MucR is a transcriptional regulatory protein from Alphaproteobacteria, and here it is the target of a 64-residue minibinder.

Target sequence: MTTEKEAMHRLLSEKTADIVCAFTSNNTIEYEELPNFVRAVYQALSVVGNTHVTQENRPAPAVNPKRSVFPDYIICLEDGKKYKSLKRHLAAKYHMTPDEYREKWGLGAHYPMIAPNYAKKRAELAKIIGFTPRAEREKQTKTAKK

Starting binder: SLYNMSADERDEIMERYLRKESGGARRRLLAFADFFRIVAAQPGEETMAYIFFLTFMKMYKRLN

Backbone model:
Amino acid sequence: MTTEKEAMHRLLSEKTADIVCAFTSNNTIEYEELPNFVRAVYQALSVVGNTHVTQENRPAPAVNPKRSVFPDYIICLEDGKKYKSLKRHLAAKYHMTPDEYREKWGLGAHYPMIAPNYAKKRAELAKIIGFTPRAEREKQTKTAKK
Amino acid sequence: SLYNMSADERDEIMERYLRKESGGARRRLLAFADFFRIVAAQPGEETMAYIFFLTFMKMYKRLN
């Protein structure tokens, strides 16, 4: 069992290196995209080992895209982590525009880059003049100065 | 074998081979060595580090 998994791991690693070597010899790839490219090739070969390989050359999303947008956060399909703004994250870590991200994952043009409640909260704060903070209200109600 | 090499041994071999190359060939090889070093420092990324190293070695063989 361990020996068979080791042999598979070596085979996948070897074939990934072969493909990446051949591709980079004939094509230009951005320095920052190289790790993502290598990882994508490795993952694609892992899927080919199953009998269901057809036209799917993309890595599997970290979560279901239909269930990745929540009121307070968006789950990034690249890493499965929660973010209030994907645009900044995608640019910093993956050097990817929102349009590229949507195209990669088959998302509609309307797919948000900012969590809905976060966007609404920022817009409301820009319009609203001062609130009495809840902590200050509770402090005054108690009248205790300790 | 390459599979059983330590990260330090792999880094030393890549540096030795890089000294023998110049220009565009060196730049391509250097990219894989750089990412190897970054990835090898991260726990749980041994497969990726190995692939960067293997790709470096395959590219070097094709050049020589």

The site lies on two helical stretches of MucR. One runs from Glu6 to Ser25, with charged residues set among smaller ones such as Ser13, Ala17 and Cys21. The other presents the largely hydrophobic Tyr31, Leu34, Pro35, Val38 and Tyr42, along with Arg39. The binder meets them mainly with its second and third helices.

Every structure and every effect on binding described here comes from computation rather than experiment. Each variant is made from, and compared with, the best design so far, called the template.

## Variant 1: position 51

True or false: changing the binder's Ile51 to Arg strengthens binding. False; predicted binding gets far weaker, so Ile51 stays.

From the third helix, Ile51 rests against the target's Ser13, Thr16, Val38 and Tyr42, spanning both stretches of the site. With Arg, the binder cannot be placed reliably on MucR. A long, charged side chain probably fits poorly into this sheltered spot.

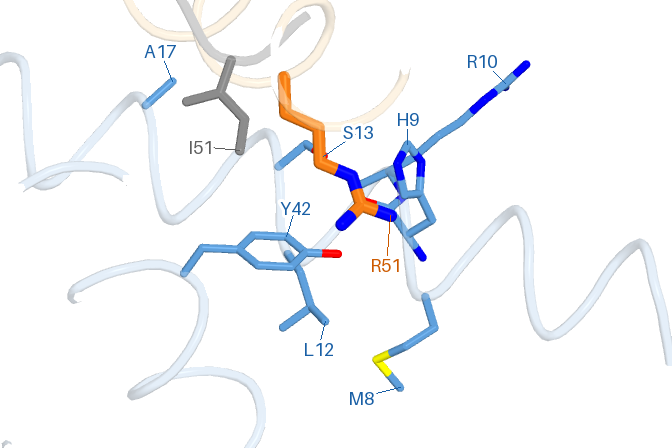
Ile51 to Arg, laid onto the template's pose near target His9, Ser13, Ala17 and Tyr42, with the old side chain gray, the new one orange and target residues blue. Throughout, dashed lines are the polar contacts of just the one model drawn; the text follows the consensus of the predictions, so the two can differ.

## Variant 2: position 31

Is changing the binder's Ala31 to Val predicted to improve on the template? Yes, it is an improvement, and Val31 is carried forward.

Both side chains reach from the second helix to the target's Tyr31, but Val offers the ring more nonpolar surface. Elsewhere, binder Arg28 gains a hydrogen bond to the backbone of target Thr24, and binder Met48 reaches target Pro35. The benefit may therefore extend beyond the changed residue.

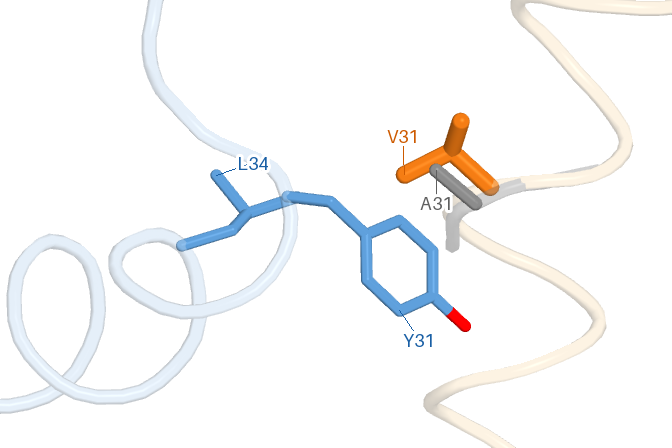
Binder Ala31 to Val, beside target Tyr31 and Leu34.

## Variant 3: positions 3, 31, 32 and 50

What do the binder changes Tyr3 to Trp, Val31 to Phe, Phe32 to Arg and Tyr50 to Lys do together? They greatly weaken predicted binding, and none is kept.

In the template, Tyr3 touches target Glu6, His9 and Arg10, Val31 meets target Tyr31, and Tyr50 meets target Ser13. Binder Phe32 covers target Val20, Thr24 and Leu34. The variant has no dependable bound arrangement. Putting Arg on that last, mostly nonpolar patch is a plausible cause, though the changes cannot be separated.

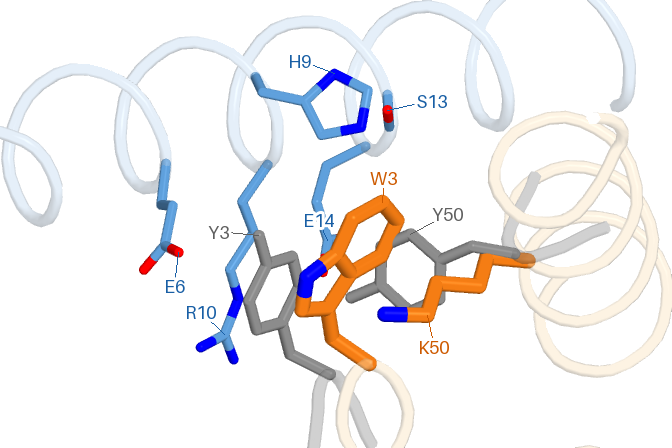
Tyr3 to Trp and Tyr50 to Lys, with target Glu6, His9, Arg10, Ser13 and Glu14.

## Variant 4: position 1

Does changing the binder's Ser1 to Trp reduce binding? Yes, it is predicted to, and Ser1 remains.

At the start of the chain, Ser1 only grazes target Arg10, and Trp finds no lasting partner on MucR. These contacts do not explain the decline.

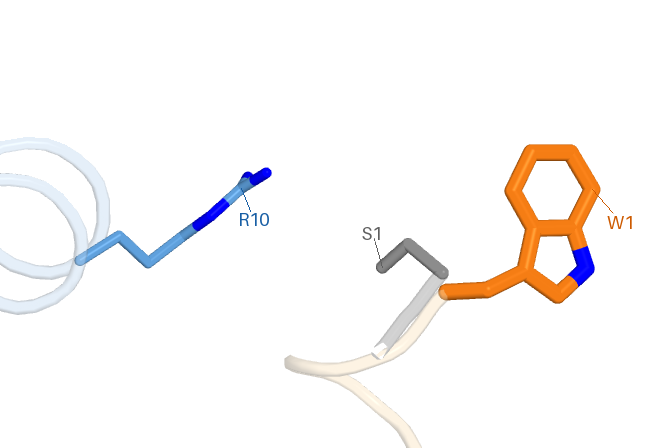
Ser1 to Trp, shown with target Arg10.

## Variant 5: position 54

What would you expect if the binder's Leu54 were changed to Tyr? Expect weaker binding, according to the prediction; the template keeps Leu.

Leu54, on the third helix, lies over target Ser13, Glu14 and Ala17, whereas Tyr loses Ser13. Binder Tyr50 gains a hydrogen bond to target Glu14, but binder Lys58 loses its salt bridge to that residue and its contact with Ala17. Binder Tyr3 also stops packing against target His9. The larger ring seems to unsettle the surrounding interface.

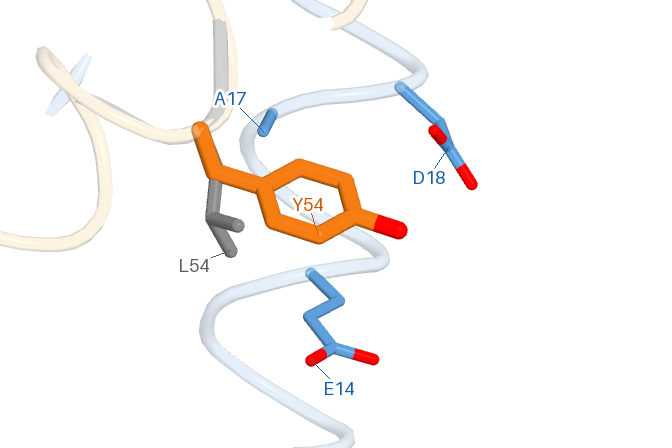
Leu54 to Tyr near target Glu14, Ala17 and Asp18, with the old binder laid onto the new pose.

## Variant 6: positions 28, 47, 55 and 58

True or false: combining Arg28 to Asn, Thr47 to Ala, Thr55 to Ile and Lys58 to Arg in the binder strengthens binding. False; computed binding falls sharply, and the template stands.

No convincing complex emerges. In the template, Arg28 hydrogen-bonds to target Thr24 and Thr47 to target His9. Binder Thr55 sits against target Val20 and Cys21, and Lys58 pairs with target Glu14 and Asp18. Lost hydrogen bonds or crowding at position 55 could each contribute.

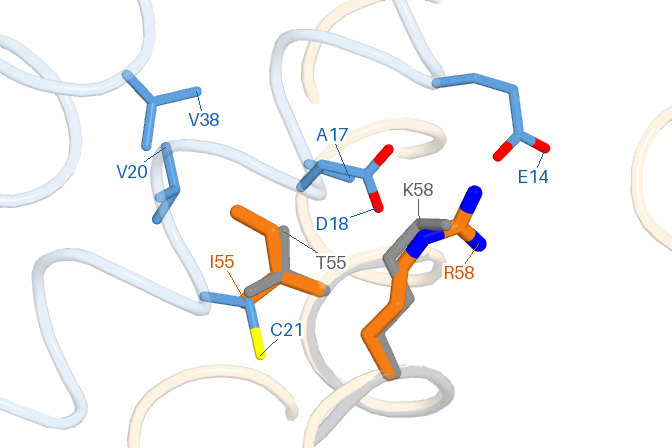
Lys58 to Arg and Thr55 to Ile, overlaid on the template's pose near target Glu14, Asp18, Val20 and Cys21.

## Variant 7: position 24

Is the binder with Gly24 changed to Glu predicted to improve on the template? Yes, it is, and it becomes the new template.

Neither residue makes steady contact with MucR, and binder Arg28 loses its hydrogen bond to target Thr24, so the contacts leave the gain unexplained. Glu favors helices more than Gly does and may stabilize the second helix, where it sits.

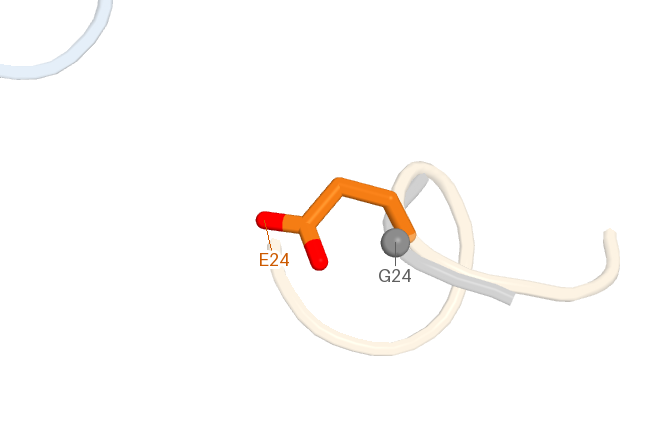
Gly24 to Glu, with no target residue close enough to be drawn.

## Variant 8: positions 45, 47, 50 and 54

What do the binder changes Glu45 to Tyr, Thr47 to Asp, Tyr50 to Asn and Leu54 to Asp do to binding? They are predicted to weaken it severely and are all dropped.

The binder's placement becomes uncertain. Tyr cannot reproduce the salt bridge from Glu45 to target Arg39, and Asn offers less surface than Tyr50 does to target Ser13. The new Asp residues put charge where Thr47 meets target His9 and Tyr42, and where Leu54 meets the target's acidic Glu14. Any of these might hurt.

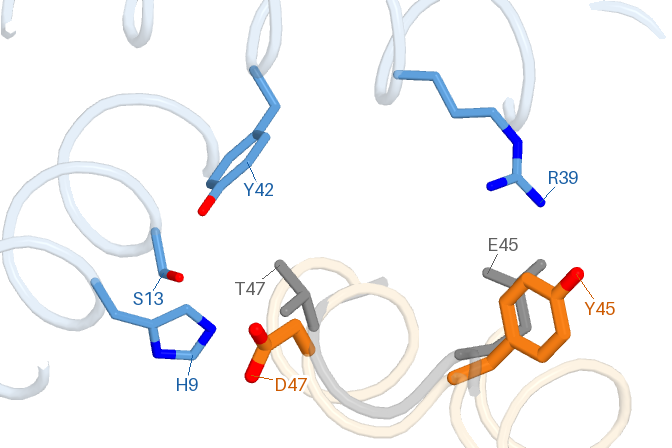
Thr47 to Asp and Glu45 to Tyr, overlaid on the template's pose near target His9, Ser13, Arg39 and Tyr42.

## Variant 9: position 45

Does changing the binder's Glu45 to Val reduce binding? Yes, modelled binding drops by a wide margin, so Glu45 stays.

This loop residue forms a salt bridge with target Arg39, while the short, neutral Val holds no steady contact. At target Glu14, binder Lys58 gains packing and binder Leu54 loses it. The missing charge pair is the likeliest reason for the drop.

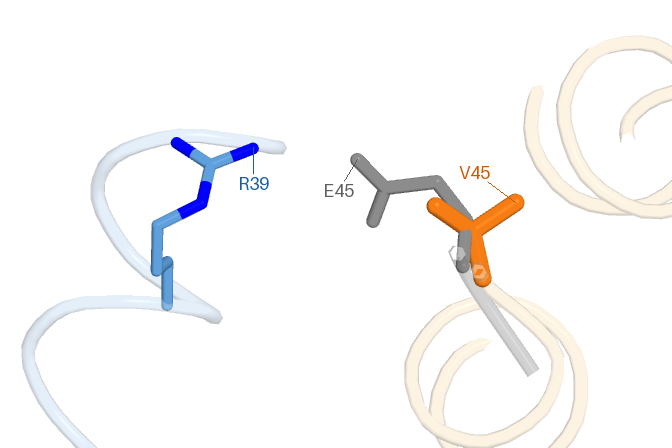
Glu45 to Val, shown with target Arg39.

## Variant 10: positions 35, 43, 48 and 58

What would you expect from the binder changes Phe35 to His, Pro43 to Glu, Met48 to Ile and Lys58 to Arg? Expect stronger binding, as computed; all four enter the template.

His35 preserves the packing of Phe against target Tyr31, Leu34 and Pro35, and its polar ring adds a hydrogen bond to the backbone of Tyr31. Binder Glu43, in a loop, has no steady partner, and Ile48 takes over the contacts with target Val38 and Arg39. Binder Arg58 keeps the salt bridge to target Asp18 but not the one to Glu14, and binder Ile51 now also reaches target Ala17. The new hydrogen bond is an appealing explanation, but the gain belongs to the set.

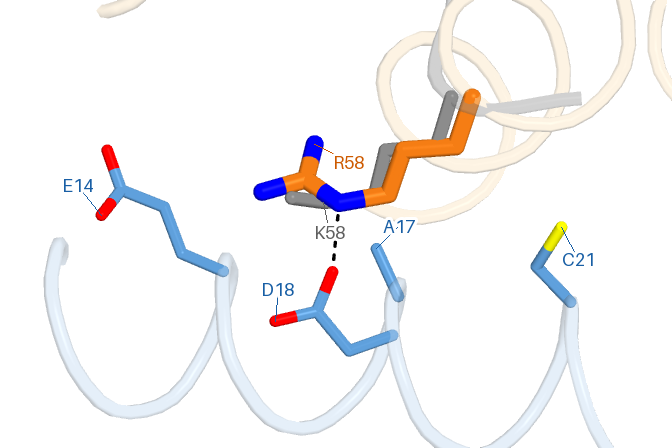
Lys58 to Arg, beside target Glu14, Ala17, Asp18 and Cys21.

## Variant 11: position 58

True or false: changing the binder's Arg58 to Leu strengthens binding. False; predicted binding gets weaker, and Arg58 is retained.

Leu still lies against target Ala17, Asp18 and Cys21, but it cannot form the salt bridge to Asp18. Since the packing partners are the same, the positive charge appears to matter.

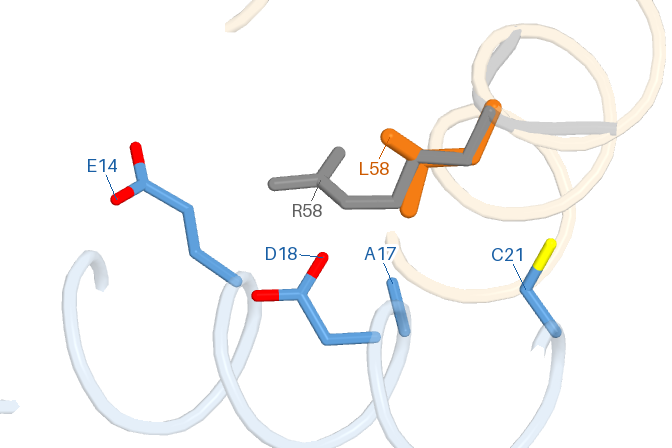
Arg58 to Leu, beside target Glu14, Ala17, Asp18 and Cys21.

## Variant 12: positions 28, 32, 51 and 58

Is a binder carrying Arg28 to Asp, Phe32 to Tyr, Ile51 to Lys and Arg58 to Lys predicted to improve on the template? No, it is a large step backward and is set aside.

No trustworthy pose is found. In the template, Arg28 only brushes target Thr24 and Ser25, Phe32 meets target Thr24 and Leu34, and Arg58 pairs with target Asp18, as Lys does in earlier templates. Suspicion falls on Lys51, which puts a charge where Arg alone fares badly, although this variant does not isolate it.

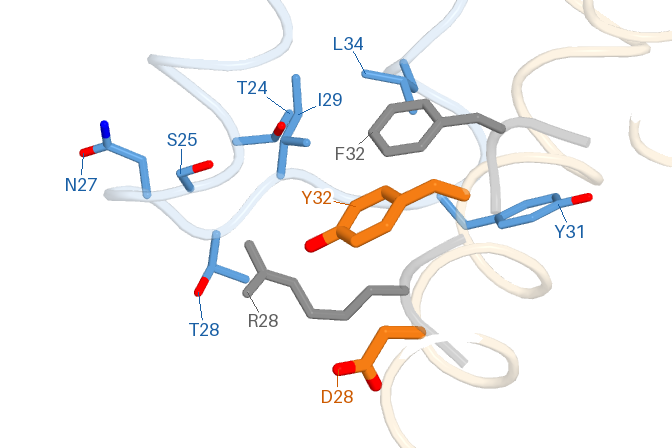
Phe32 to Tyr and Arg28 to Asp, overlaid on the template's pose near target Thr24, Ser25, Tyr31 and Leu34.

## Variant 13: position 48

What does changing the binder's Ile48 to Leu do to binding? Nothing notable; predicted binding holds steady, and the template keeps Ile.

Both residues reach from the third helix to target Val38 and Arg39. They are alike in size and hydrophobicity, and the position of the branch seems to matter little here.

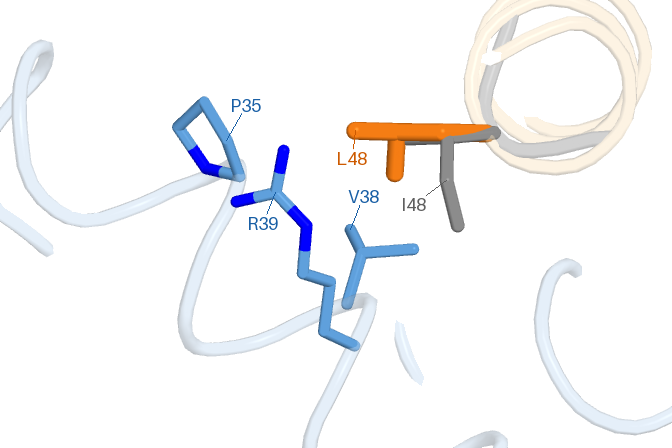
Ile48 to Leu near target Pro35, Val38 and Arg39, with the old binder laid onto the new pose.

## Variant 14: positions 32, 34, 35 and 50

Do the binder changes Phe32 to His, Asp34 to Met, His35 to Val and Tyr50 to Trp reduce binding? Yes, the predicted loss is large, and none is adopted.

The complex is no longer well defined. Binder Asp34 hardly reaches target Tyr31 to begin with. However, His32 is more polar than the Phe that meets target Leu34, Val35 lacks a side chain able to hydrogen-bond to target Tyr31, and Trp50 adds bulk by target Ser13. Their separate shares are unknown.

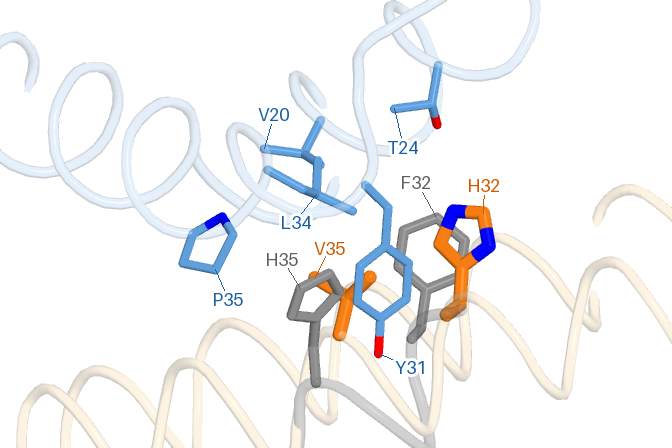
His35 to Val and Phe32 to His, overlaid on the template's pose near target Val20, Thr24, Tyr31, Leu34 and Pro35.

## Variant 15: positions 32, 51, 52 and 58

What would you expect from Phe32 to Leu, Ile51 to Val, Phe52 to Ile and Arg58 to Gln in the binder? Expect much weaker binding in the model; the template is unchanged.

The variant cannot be positioned with confidence. Three hydrophobic side chains shrink, including Phe52, which covers target Leu34, Pro35 and Val38, and Gln removes the charge facing target Asp18. Mild-looking changes may add up to a poorly filled interface.

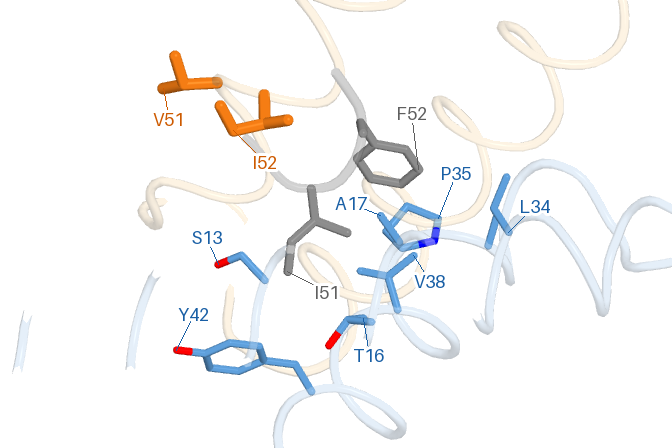
Ile51 to Val and Phe52 to Ile, overlaid on the template's pose near target Thr16, Leu34, Pro35, Val38 and Tyr42.

## Variant 16: position 35

True or false: changing only the binder's His35 to Val strengthens binding. False; computed binding gets far weaker, and His35 stays.

Val still touches target Tyr31 and Pro35 but loses Leu34 and the backbone hydrogen bond. Binder Val31 also parts from target Tyr31, and binder Phe32 from target Leu34. A ring here, as with the earlier Phe, seems to help seat the second helix.

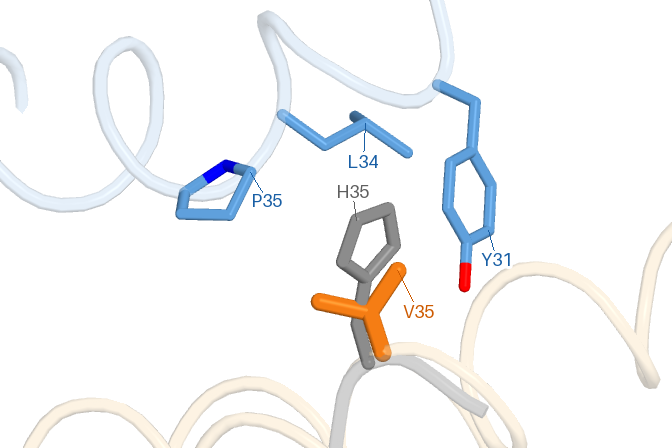
Binder His35 to Val, beside target Tyr31, Leu34 and Pro35.

## Variant 17: position 51

Is changing the binder's Ile51 to Phe predicted to improve on the template? No, it is a major step backward, and Ile51 remains.

Ile nestles among target Ser13, Thr16, Ala17, Val38 and Tyr42, while Phe yields no reliable complex. Being hydrophobic is apparently not enough, and the rigid ring is probably too large for the space.

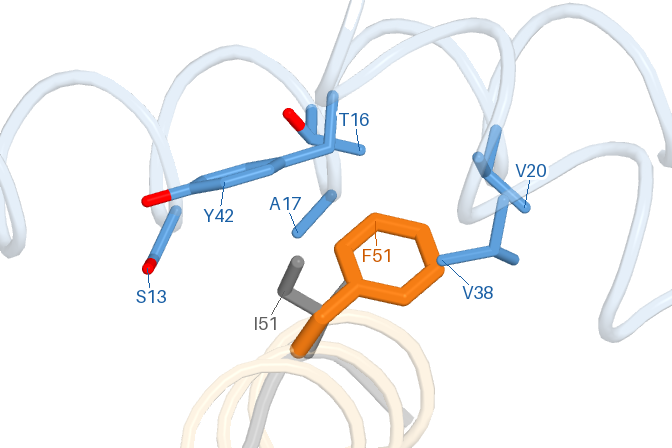
Ile51 to Phe, overlaid on the template's pose near target Ser13, Thr16, Ala17, Val20, Val38 and Tyr42.

## What MucR asks of a binder

The best design is variant 10, predicted to bind far better than the start, with a confidently modelled interface. It carries Gly24 to Glu, Ala31 to Val, Phe35 to His, Pro43 to Glu, Met48 to Ile and Lys58 to Arg.

Final binder: SLYNMSADERDEIMERYLRKESGEARRRLLVFADHFRIVAAQEGEETIAYIFFLTFMRMYKRLN

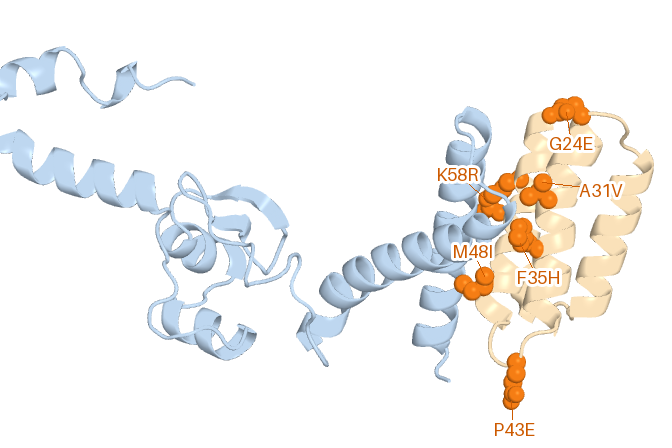
The whole final complex, with the target pale blue, the binder pale orange and the side chains that differ from the start as orange spheres.

The predictions favor a closely fitted hydrophobic face on the binder's third helix, with Ile51 at its center, Phe52 alongside, Leu at 54 and either Ile or Leu at 48. On the second helix, they favor Val31 against target Tyr31 and a ring at 35, where His both packs and hydrogen-bonds. Glu is preferred to Gly at 24 despite having no steady target contact. Binder Tyr3, Phe32, Thr47, Tyr50, Thr55, Met59 and Arg62 complete the interface, though, like Phe52, none is tested alone.

Around this core, the predictions favor complementary charges: an acidic residue at 45 for target Arg39 and a basic one at 58 for target Asp18. They disfavor replacing either charge with a nonpolar side chain, putting Arg or Phe at 51, enlarging 54 to Tyr, shrinking 35 to Val, or placing Trp at the start of the chain.